Designing a helical minibinder against a PEP-utilizing enzyme

How does a small protein hold on to a surface that offers so few hydrogen bonds? The site here, on a PEP-utilizing enzyme from Actinomycetes, is a helical patch made mostly of prolines and leucines, with an alanine, a serine, a threonine and a histidine among them. A binder must cover its nonpolar parts without stranding polar groups away from water. Every structure and binding effect described here is computed, and none is measured.

The target sequence: MAWDGSPGSRPPDAVLVVRHLDPSLAPLLPTLTALVAQTGSPLSHLAVLARELGLATVTGAADAVRGFPPGTPLLVDGGTGEVTELGGRP

The starting binder, of 93 residues: STLMLAQGTARQIQEGLAEADRAGISTDAGMERFIERMAALLRELQQLIDRMKAEGEDPRIIRRAEDALNMGMYETVQMMPKIRRNIRAAKNQ

In silico complex, binder last:
Amino acid sequence: MAWDGSPGSRPPDAVLVVRHLDPSLAPLLPTLTALVAQTGSPLSHLAVLARELGLATVTGAADAVRGFPPGTPLLVDGGTGEVTELGGRP
Amino acid sequence: STLMLAQGTARQIQEGLAEADRAGISTDAGMERFIERMAALLRELQQLIDRMKAEGEDPRIIRRAEDALNMGMYETVQMMPKIRRNIRAAKNQ
């Protein structure tokens, strides 16, 4: 489920969808199902940390924050960089 | 100065890590507070670094502050498995 980082609305299978990779995300990384960022280098320190944790991570996902609002069921493939909305929602 | 604020924030990050390790955080509420505190400190340090760059600070000093930020990020991530193990152990007792 897509999650915007809001502490009161975190789903158990949280896929964090953010505009930018930010150092403040670091303590969340070990708790996430996946991470999707609109911007950010796959070589940034945060992205490298996510990769070391085995966290499925996609950077450069243009318009992801608008396209995947909180609650959107997502499948994230960190190897291909694909983010797919499940259930055929528009 | 911005540098002095950044040094203070970097120290608070290290103190927060040492305190968390010493306390042996073993509850979900404690973990959540640790996450919130460390996220806020890391965000503050990034903001201070950005301000130092805007003020034209010495690149060597900026690099040192960035190194402290990156180390803080790494150490925070590494603390999480320890906290989660403590929580699991506490629930098994």
């Amino acid at each position: 489920m897509a999650w915007d980082g809001s502490p009161g609305s975190r789903p158990p299978d949280a896929v964090l969808v953010v505009r930018h990779l930010d150092p403040s995300l670091a303590p969340l990384l070990p708790t996430l199902t996946a991470l999707v960022a609109q911007t950010g280098s796959p070589l940034s320190h945060l992205a490298v940390l996510a990769r070391e944790l085995g966290l499925a991570t996609v950077t450069g996902a243009a318009d992801a924050v608008r396209g995947f609002p909180p609650g959107t069921p997502l499948l994230v493939d960190g190897g291909t960089g694909e983010v797919t909305e499940l259930g055929g929602r528009p | 100065s911005t540098l002095m604020l950044a040094q203070g924030t970097a120290r608070q990050i290290q103190e927060g890590l040492a305190e968390a390790d010493r306390a042996g955080i073993s509850t979900d509420a404690g973990m959540e507070r640790f996450i919130e505190r460390m996220a806020a400190l890391l965000r503050e340090l990034q903001q201070l670094i950005d301000r130092m760059k805007a003020e034209g600070e010495d690149p060597r000093i900026i690099r040192r502050a960035e190194d402290a930020l990156n180390m803080g990020m790494y150490e925070t991530v590494q603390m999480m498995p320890k906290i989660r193990r403590n929580i699991r152990a506490a629930k098994n007792q």

The binder meets the site with its second and third helices. The second lies along the target's Pro23, Ser24, Pro27 and Leu28, and the third runs from the target's His45 and Pro23 across to Leu53 and Pro30. All mutations are in the binder, and each trial is compared with the current lead, initially the starting design.

What happens with methionine in place of Arg84, a third-helix residue that hydrogen-bonds to the backbone of the target's Pro30? The predicted effect is positive, and the variant becomes the current lead. Met84 rests against Pro30, and the binder's Met80 gains contact with the target's Pro27. A flexible nonpolar chain on a proline ring may be worth more than an exposed hydrogen bond.

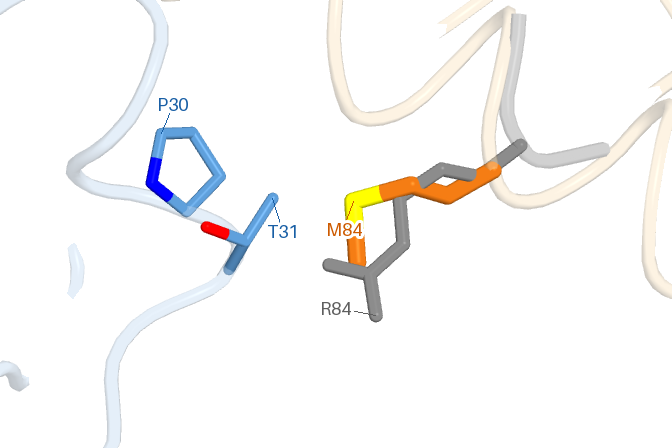
Methionine in place of Arg84 beside the target's Pro30 and Thr31, with the old side chain gray, the new one orange and target residues blue. Only one of the repeated predictions is pictured each time, with dashes for its possible hydrogen bonds; the discussion ignores those that don't recur across predictions.

What about glutamate in place of Asp21 together with aspartate in place of Tyr74? Asp21, in the first helix, has no lasting contact, while Tyr74, in the third, leans on the target's Leu49. The pair is predicted to improve binding, and both are kept. Asp74 hydrogen-bonds to the target's His45, although the binder loses Asn70's hydrogen bond to that histidine and Met84's contact with Pro30. Glu21 stays clear of the target, so the carboxylate at 74 is the likelier cause, though it is not tested alone.

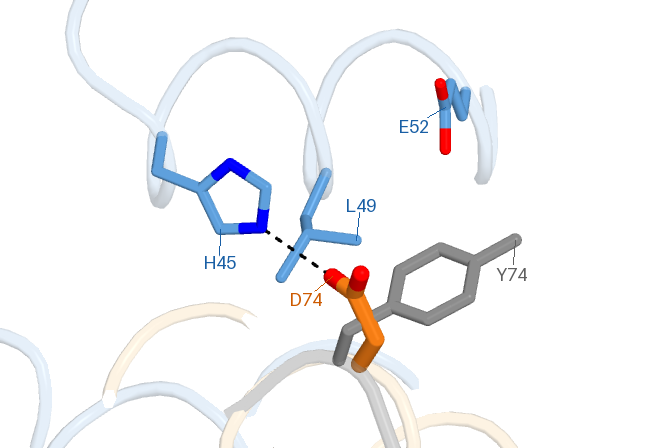
Aspartate in place of Tyr74, with the target's His45, Leu49 and Glu52.

How does the binder take arginine in place of Gln46, which touches the target's Pro23 from the second helix? The predicted effect is strongly negative, and the mutation is dropped. No reliable bound arrangement emerges. Perhaps the longer, charged side chain cannot fit beside the proline while keeping its tip in water.

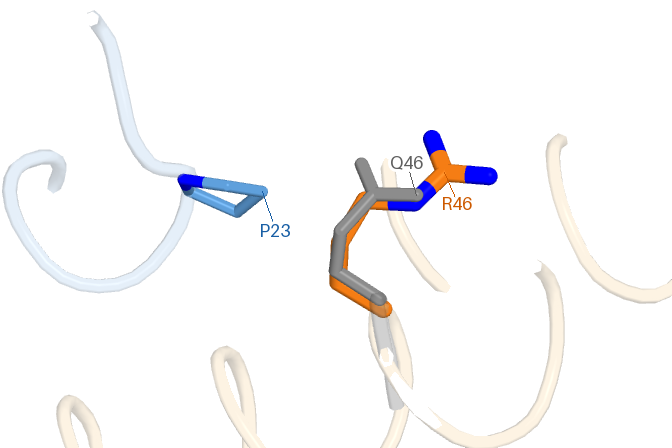
Arginine in place of Gln46, with the target's Pro23.

And glutamate in place of Val77, which sits in the third helix against the target's Ala26, Pro30 and Leu53? This is predicted to impair binding severely, so valine stays. The binder can no longer be placed with confidence, probably because a carboxylate among these nonpolar groups gives up water and finds no partner.

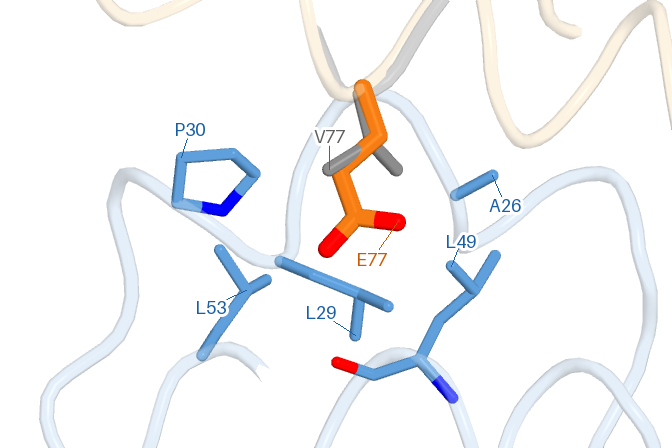
Glutamate in place of Val77, overlaid on the earlier pose near the target's Ala26, Pro30, Leu49 and Leu53.

What follows from alanine in place of Met38, arginine in place of Met71 and leucine in place of Pro81? Met38, in the second helix, only grazes the target's Pro27, and the other two, in the third, make no lasting contact. Binding is predicted to improve, and all three enter the current lead. Ala38 sits against Pro27, Leu81 reaches the target's Pro30 and Leu53, and Met84 regains Pro30, while Arg71 stays off the interface. Leucine plausibly adds nonpolar cover and steadies a helix that proline disturbed, but the credit cannot be divided.

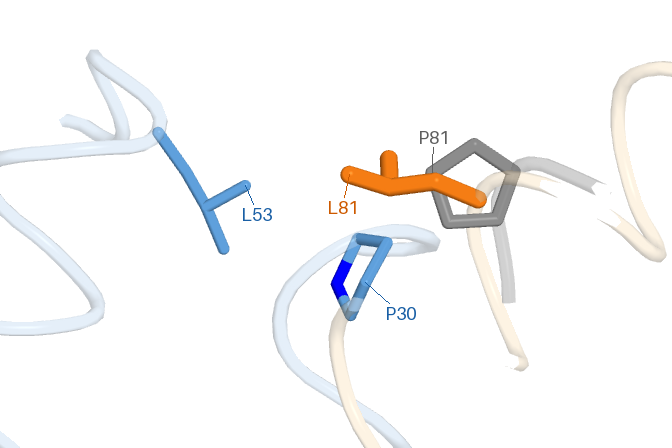
Leucine in place of Pro81, with the target's Pro30 and Leu53.

Now, what of tyrosine in place of Ala39 with histidine in place of Arg43? Both old residues touch the target's Ser24 from the second helix, and the arginine also hydrogen-bonds to it. The predicted effect is negative and large, and neither is kept. With no trustworthy complex to inspect, we can only suspect that tyrosine crowds the serine, that histidine misses the hydrogen bond, or both.

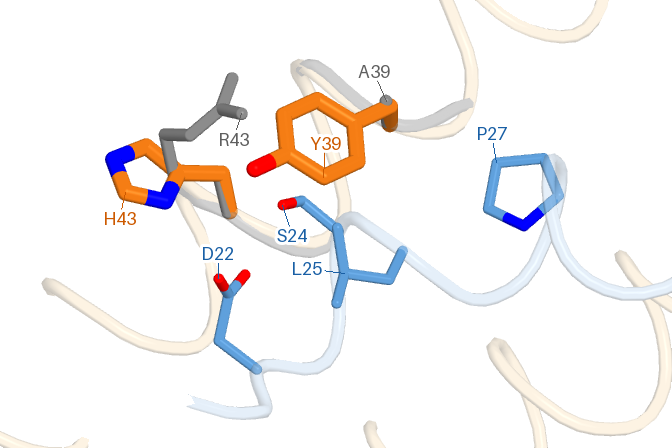
Tyrosine in place of Ala39 and histidine in place of Arg43, overlaid on the earlier pose near the target's Asp22, Ser24 and Pro27.

Suppose we put arginine in place of Ala38, aspartate in place of Arg43 and lysine in place of Leu69? The old residues touch the target's Pro27, Ser24 and Pro23 respectively. Together the three are predicted to impair binding greatly and are discarded. The model finds no dependable docking. Aspartate could be repelled by the target's nearby Asp22, and lysine brings charge to a nonpolar contact, but this trial cannot separate the causes.

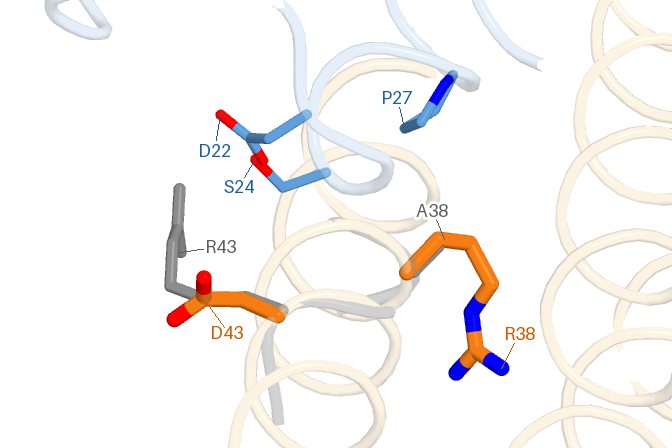
Aspartate in place of Arg43 and arginine in place of Ala38, overlaid on the earlier pose near the target's Asp22, Ser24 and Pro27.

What does glutamine do in place of Met84, which now touches the target's Pro30 and Thr31? The predicted effect is neutral, and methionine remains. Gln84 lies against Pro30 and hydrogen-bonds to its backbone, apparently making up for the lost Thr31 contact. A flexible, uncharged chain seems to serve here, polar or not.

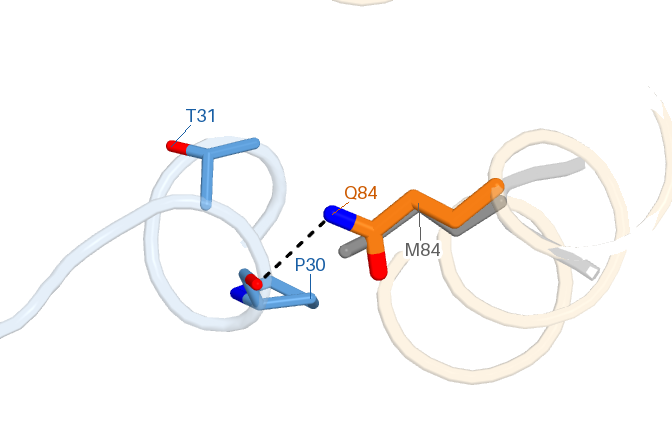
Glutamine in place of Met84, with the target's Pro30 and Thr31.

Then what about tyrosine in place of that same Met84, with aspartate in place of Glu32, a second-helix residue without a lasting target contact? Here the predicted effect is sharply negative, and the current lead stands. The complex becomes too uncertain to read. A rigid ring may fit poorly where flexible chains meet the target's Pro30, though the aspartate is not ruled out.

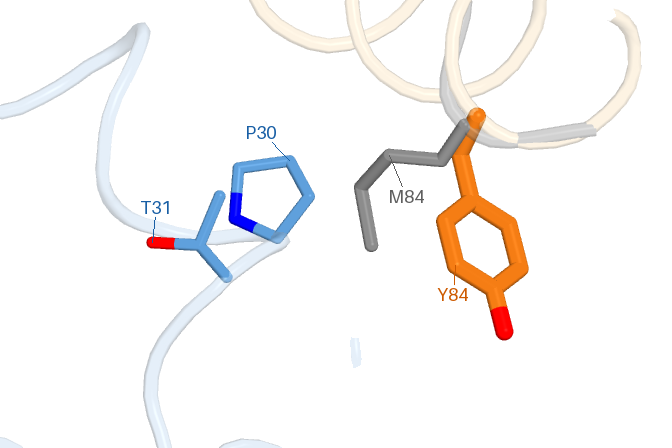
Tyrosine in place of Met84, overlaid on the earlier pose near the target's Pro30 and Thr31.

How does arginine in place of Gln46 fare in the present background, where the glutamine still touches the target's Pro23? Again it is predicted to impair binding severely and is set aside. Once more no credible complex forms, which suggests a local difficulty that the intervening mutations do not relieve.

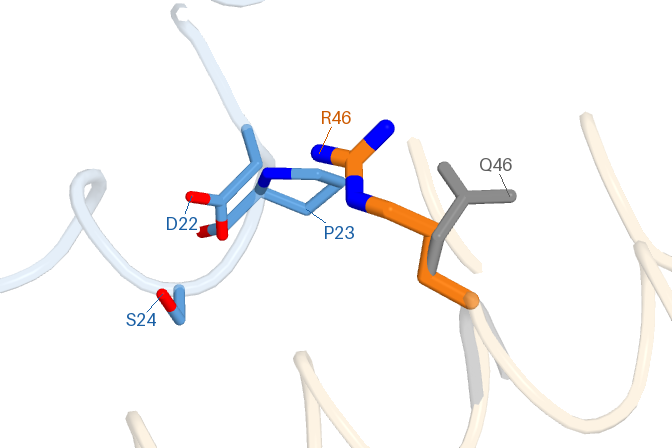
Arginine in place of Gln46, overlaid on the earlier pose near the target's Asp22, Pro23 and Ser24.

What comes of isoleucine in place of Val77, whose partners are now the target's Ala26 and Leu53? Predicted binding is essentially unchanged, and valine is retained. Ile77 keeps both contacts and adds the target's Leu49, which the binder's Asp74 now touches too. Set beside the glutamate result, this suggests that nonpolar character matters more here than one extra carbon.

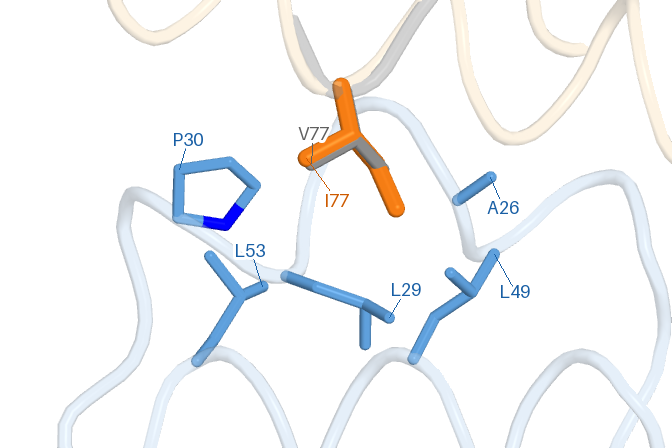
Isoleucine in place of Val77, with the target's Ala26, Leu29, Pro30, Leu49 and Leu53.

And lysine in place of Ala38, next to the target's Pro27? The predicted effect is negligible, so alanine stays. Lys38 also touches Pro27, presumably with its hydrocarbon stem while the charge points into water. The position seems to be a forgiving one at the rim.

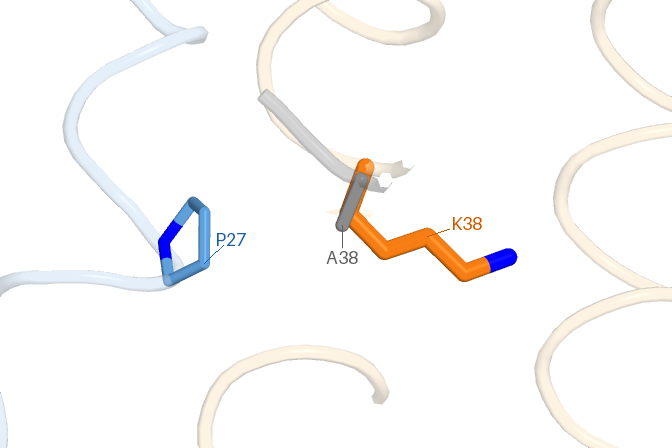
Lysine in place of Ala38, with the target's Pro27.

What if we combine tyrosine in place of Ala39, valine in place of Met73 and isoleucine in place of Val77? Ala39 meets the target's Ser24, Val77 its Ala26 and Leu53, and Met73 spans its Pro23, Ala26, His45, Leu46 and Leu49. The predicted effect is strongly negative, and none is carried forward. No convincing bound structure results. Since isoleucine alone is tolerated, suspicion falls on the bulky tyrosine and on a valine too short to reach methionine's partners.

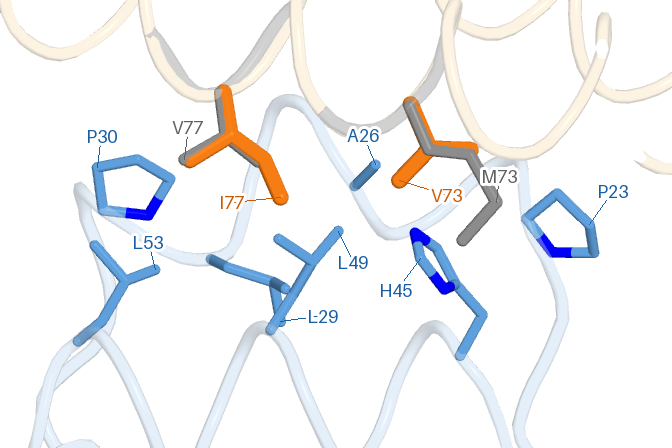
Valine in place of Met73 and isoleucine in place of Val77, overlaid on the earlier pose near the target's Pro23, Ala26, His45, Leu49 and Leu53.

How about histidine alone in place of Met73, in the middle of those same target residues? It is predicted to impair binding heavily and is rejected. The binder docks differently, with His73 touching only the target's Pro23 and Ser24. A stiff, polar ring probably cannot follow the nonpolar hollow as methionine does.

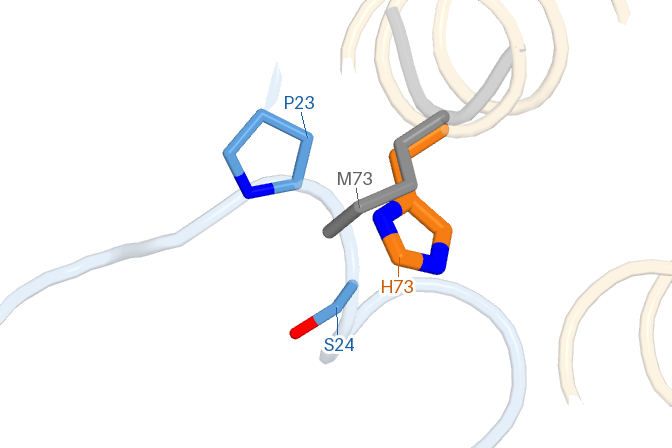
Histidine in place of Met73, with the two binders superimposed at the target's Pro23 and Ser24.

What is the effect of phenylalanine in place of Met80, which lies against the target's Pro27 and Pro30 from the third helix? The prediction is decidedly negative, and methionine is kept. Phe80 touches Pro30 and Thr31 but leaves Pro27, which the binder's Leu42 picks up. Meanwhile Leu81 loses the target's Leu53, and Met84 loses both its partners. The ring seems to prop this end of the helix away, so being nonpolar is not enough.

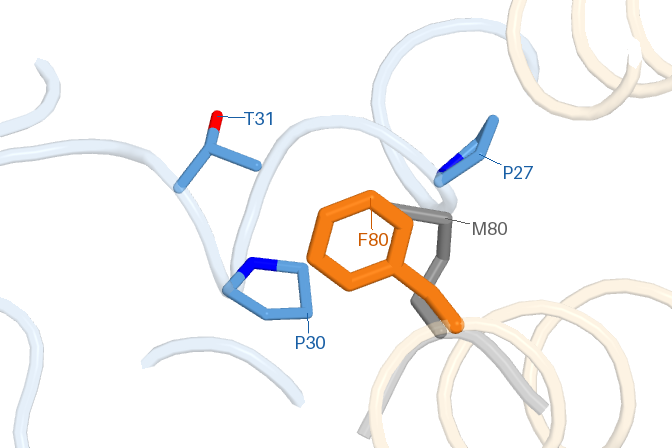
Phenylalanine in place of Met80, with the target's Pro27, Pro30 and Thr31.

What about glutamate in place of the binder's Gly24, in a loop, with aspartate in place of Glu32? Neither old residue has a lasting target contact. Predicted binding hardly moves, and the current lead is unchanged. Glu24 stays off the target, while Asp32 forms a salt bridge with the target's Arg10, perhaps too exposed to water to count for much. Tolerance of Asp32 here points to Tyr84 as the likelier trouble in their earlier pairing.

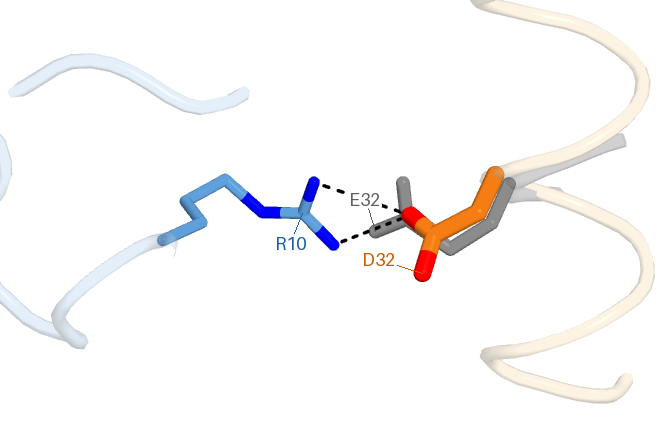
Aspartate in place of Glu32, with the target's Arg10.

What does lysine in place of Leu69 do on its own, where the leucine covers the target's Pro23 from the third helix? The predicted effect is negative by a wide margin, and leucine stays. The binder finds no secure position, probably because a charge now intrudes on a sheltered contact. This mutation alone could account for the earlier triple that included it.

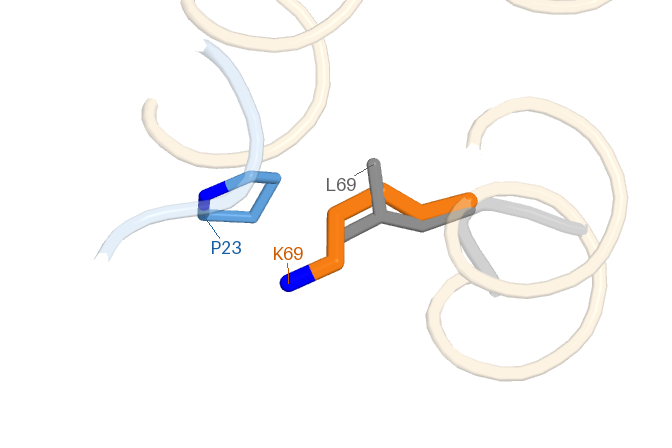
Lysine in place of Leu69, overlaid on the earlier pose near the target's Pro23.

And tyrosine in place of Ala39 with leucine in place of Asn70? Ala39 adjoins the target's Ser24, while Asn70 touches its His45 and shares a backbone hydrogen bond with it. The pair is predicted to impair binding drastically and is not adopted. The docking is again unresolved. Every variant carrying Tyr39 fares this badly, which suggests crowding, but it is never tested alone and Leu70 may contribute.

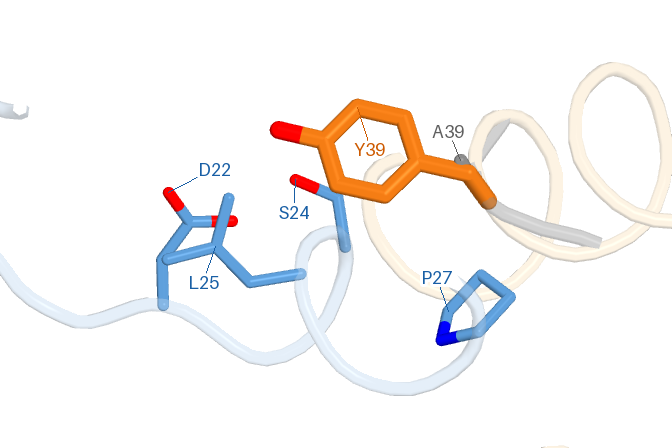
Tyrosine in place of Ala39, overlaid on the earlier pose near the target's Asp22, Ser24, Leu25 and Pro27.

The best design overall is therefore the current lead, carrying Glu21, Ala38, Arg71, Asp74, Leu81 and Met84. It is predicted to bind far better than the starting design, with a confidently modelled interface.

Its sequence: STLMLAQGTARQIQEGLAEAERAGISTDAGMERFIERAAALLRELQQLIDRMKAEGEDPRIIRRAEDALNRGMDETVQMMLKIMRNIRAAKNQ

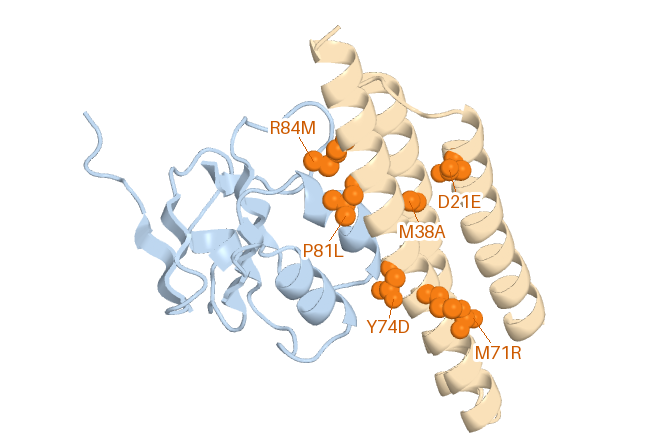
The whole final complex, with the target pale blue, the binder pale orange and side chains that differ from the start as orange spheres.

So what does this target want? The predictions favor a nonpolar, non-aromatic stripe along the binder's third helix: Leu69 on the target's Pro23, a flexible Met73 reaching from Pro23 to Leu49, valine or isoleucine at 77 against Ala26 and Leu53, and Met80 across Pro27 and Pro30. Leu81 extends the stripe in the best design, and methionine or glutamine serves at 84. Polar partners sit beside it, with Asn70 and Asp74 at the target's His45 and Arg43 at its Ser24. On the second helix, Ile35 and Leu42 supply further nonpolar contact, glutamine is favored over arginine at 46, and 38 accepts alanine or lysine.

The predictions weigh against lysine at 69, glutamate at 77, histidine at 73 and phenylalanine at 80, and less certainly against tyrosine at 39 or 84. They favor aliphatic and methionine side chains fitted closely to the target's prolines and leucines, with charges left where water or a polar partner can reach them.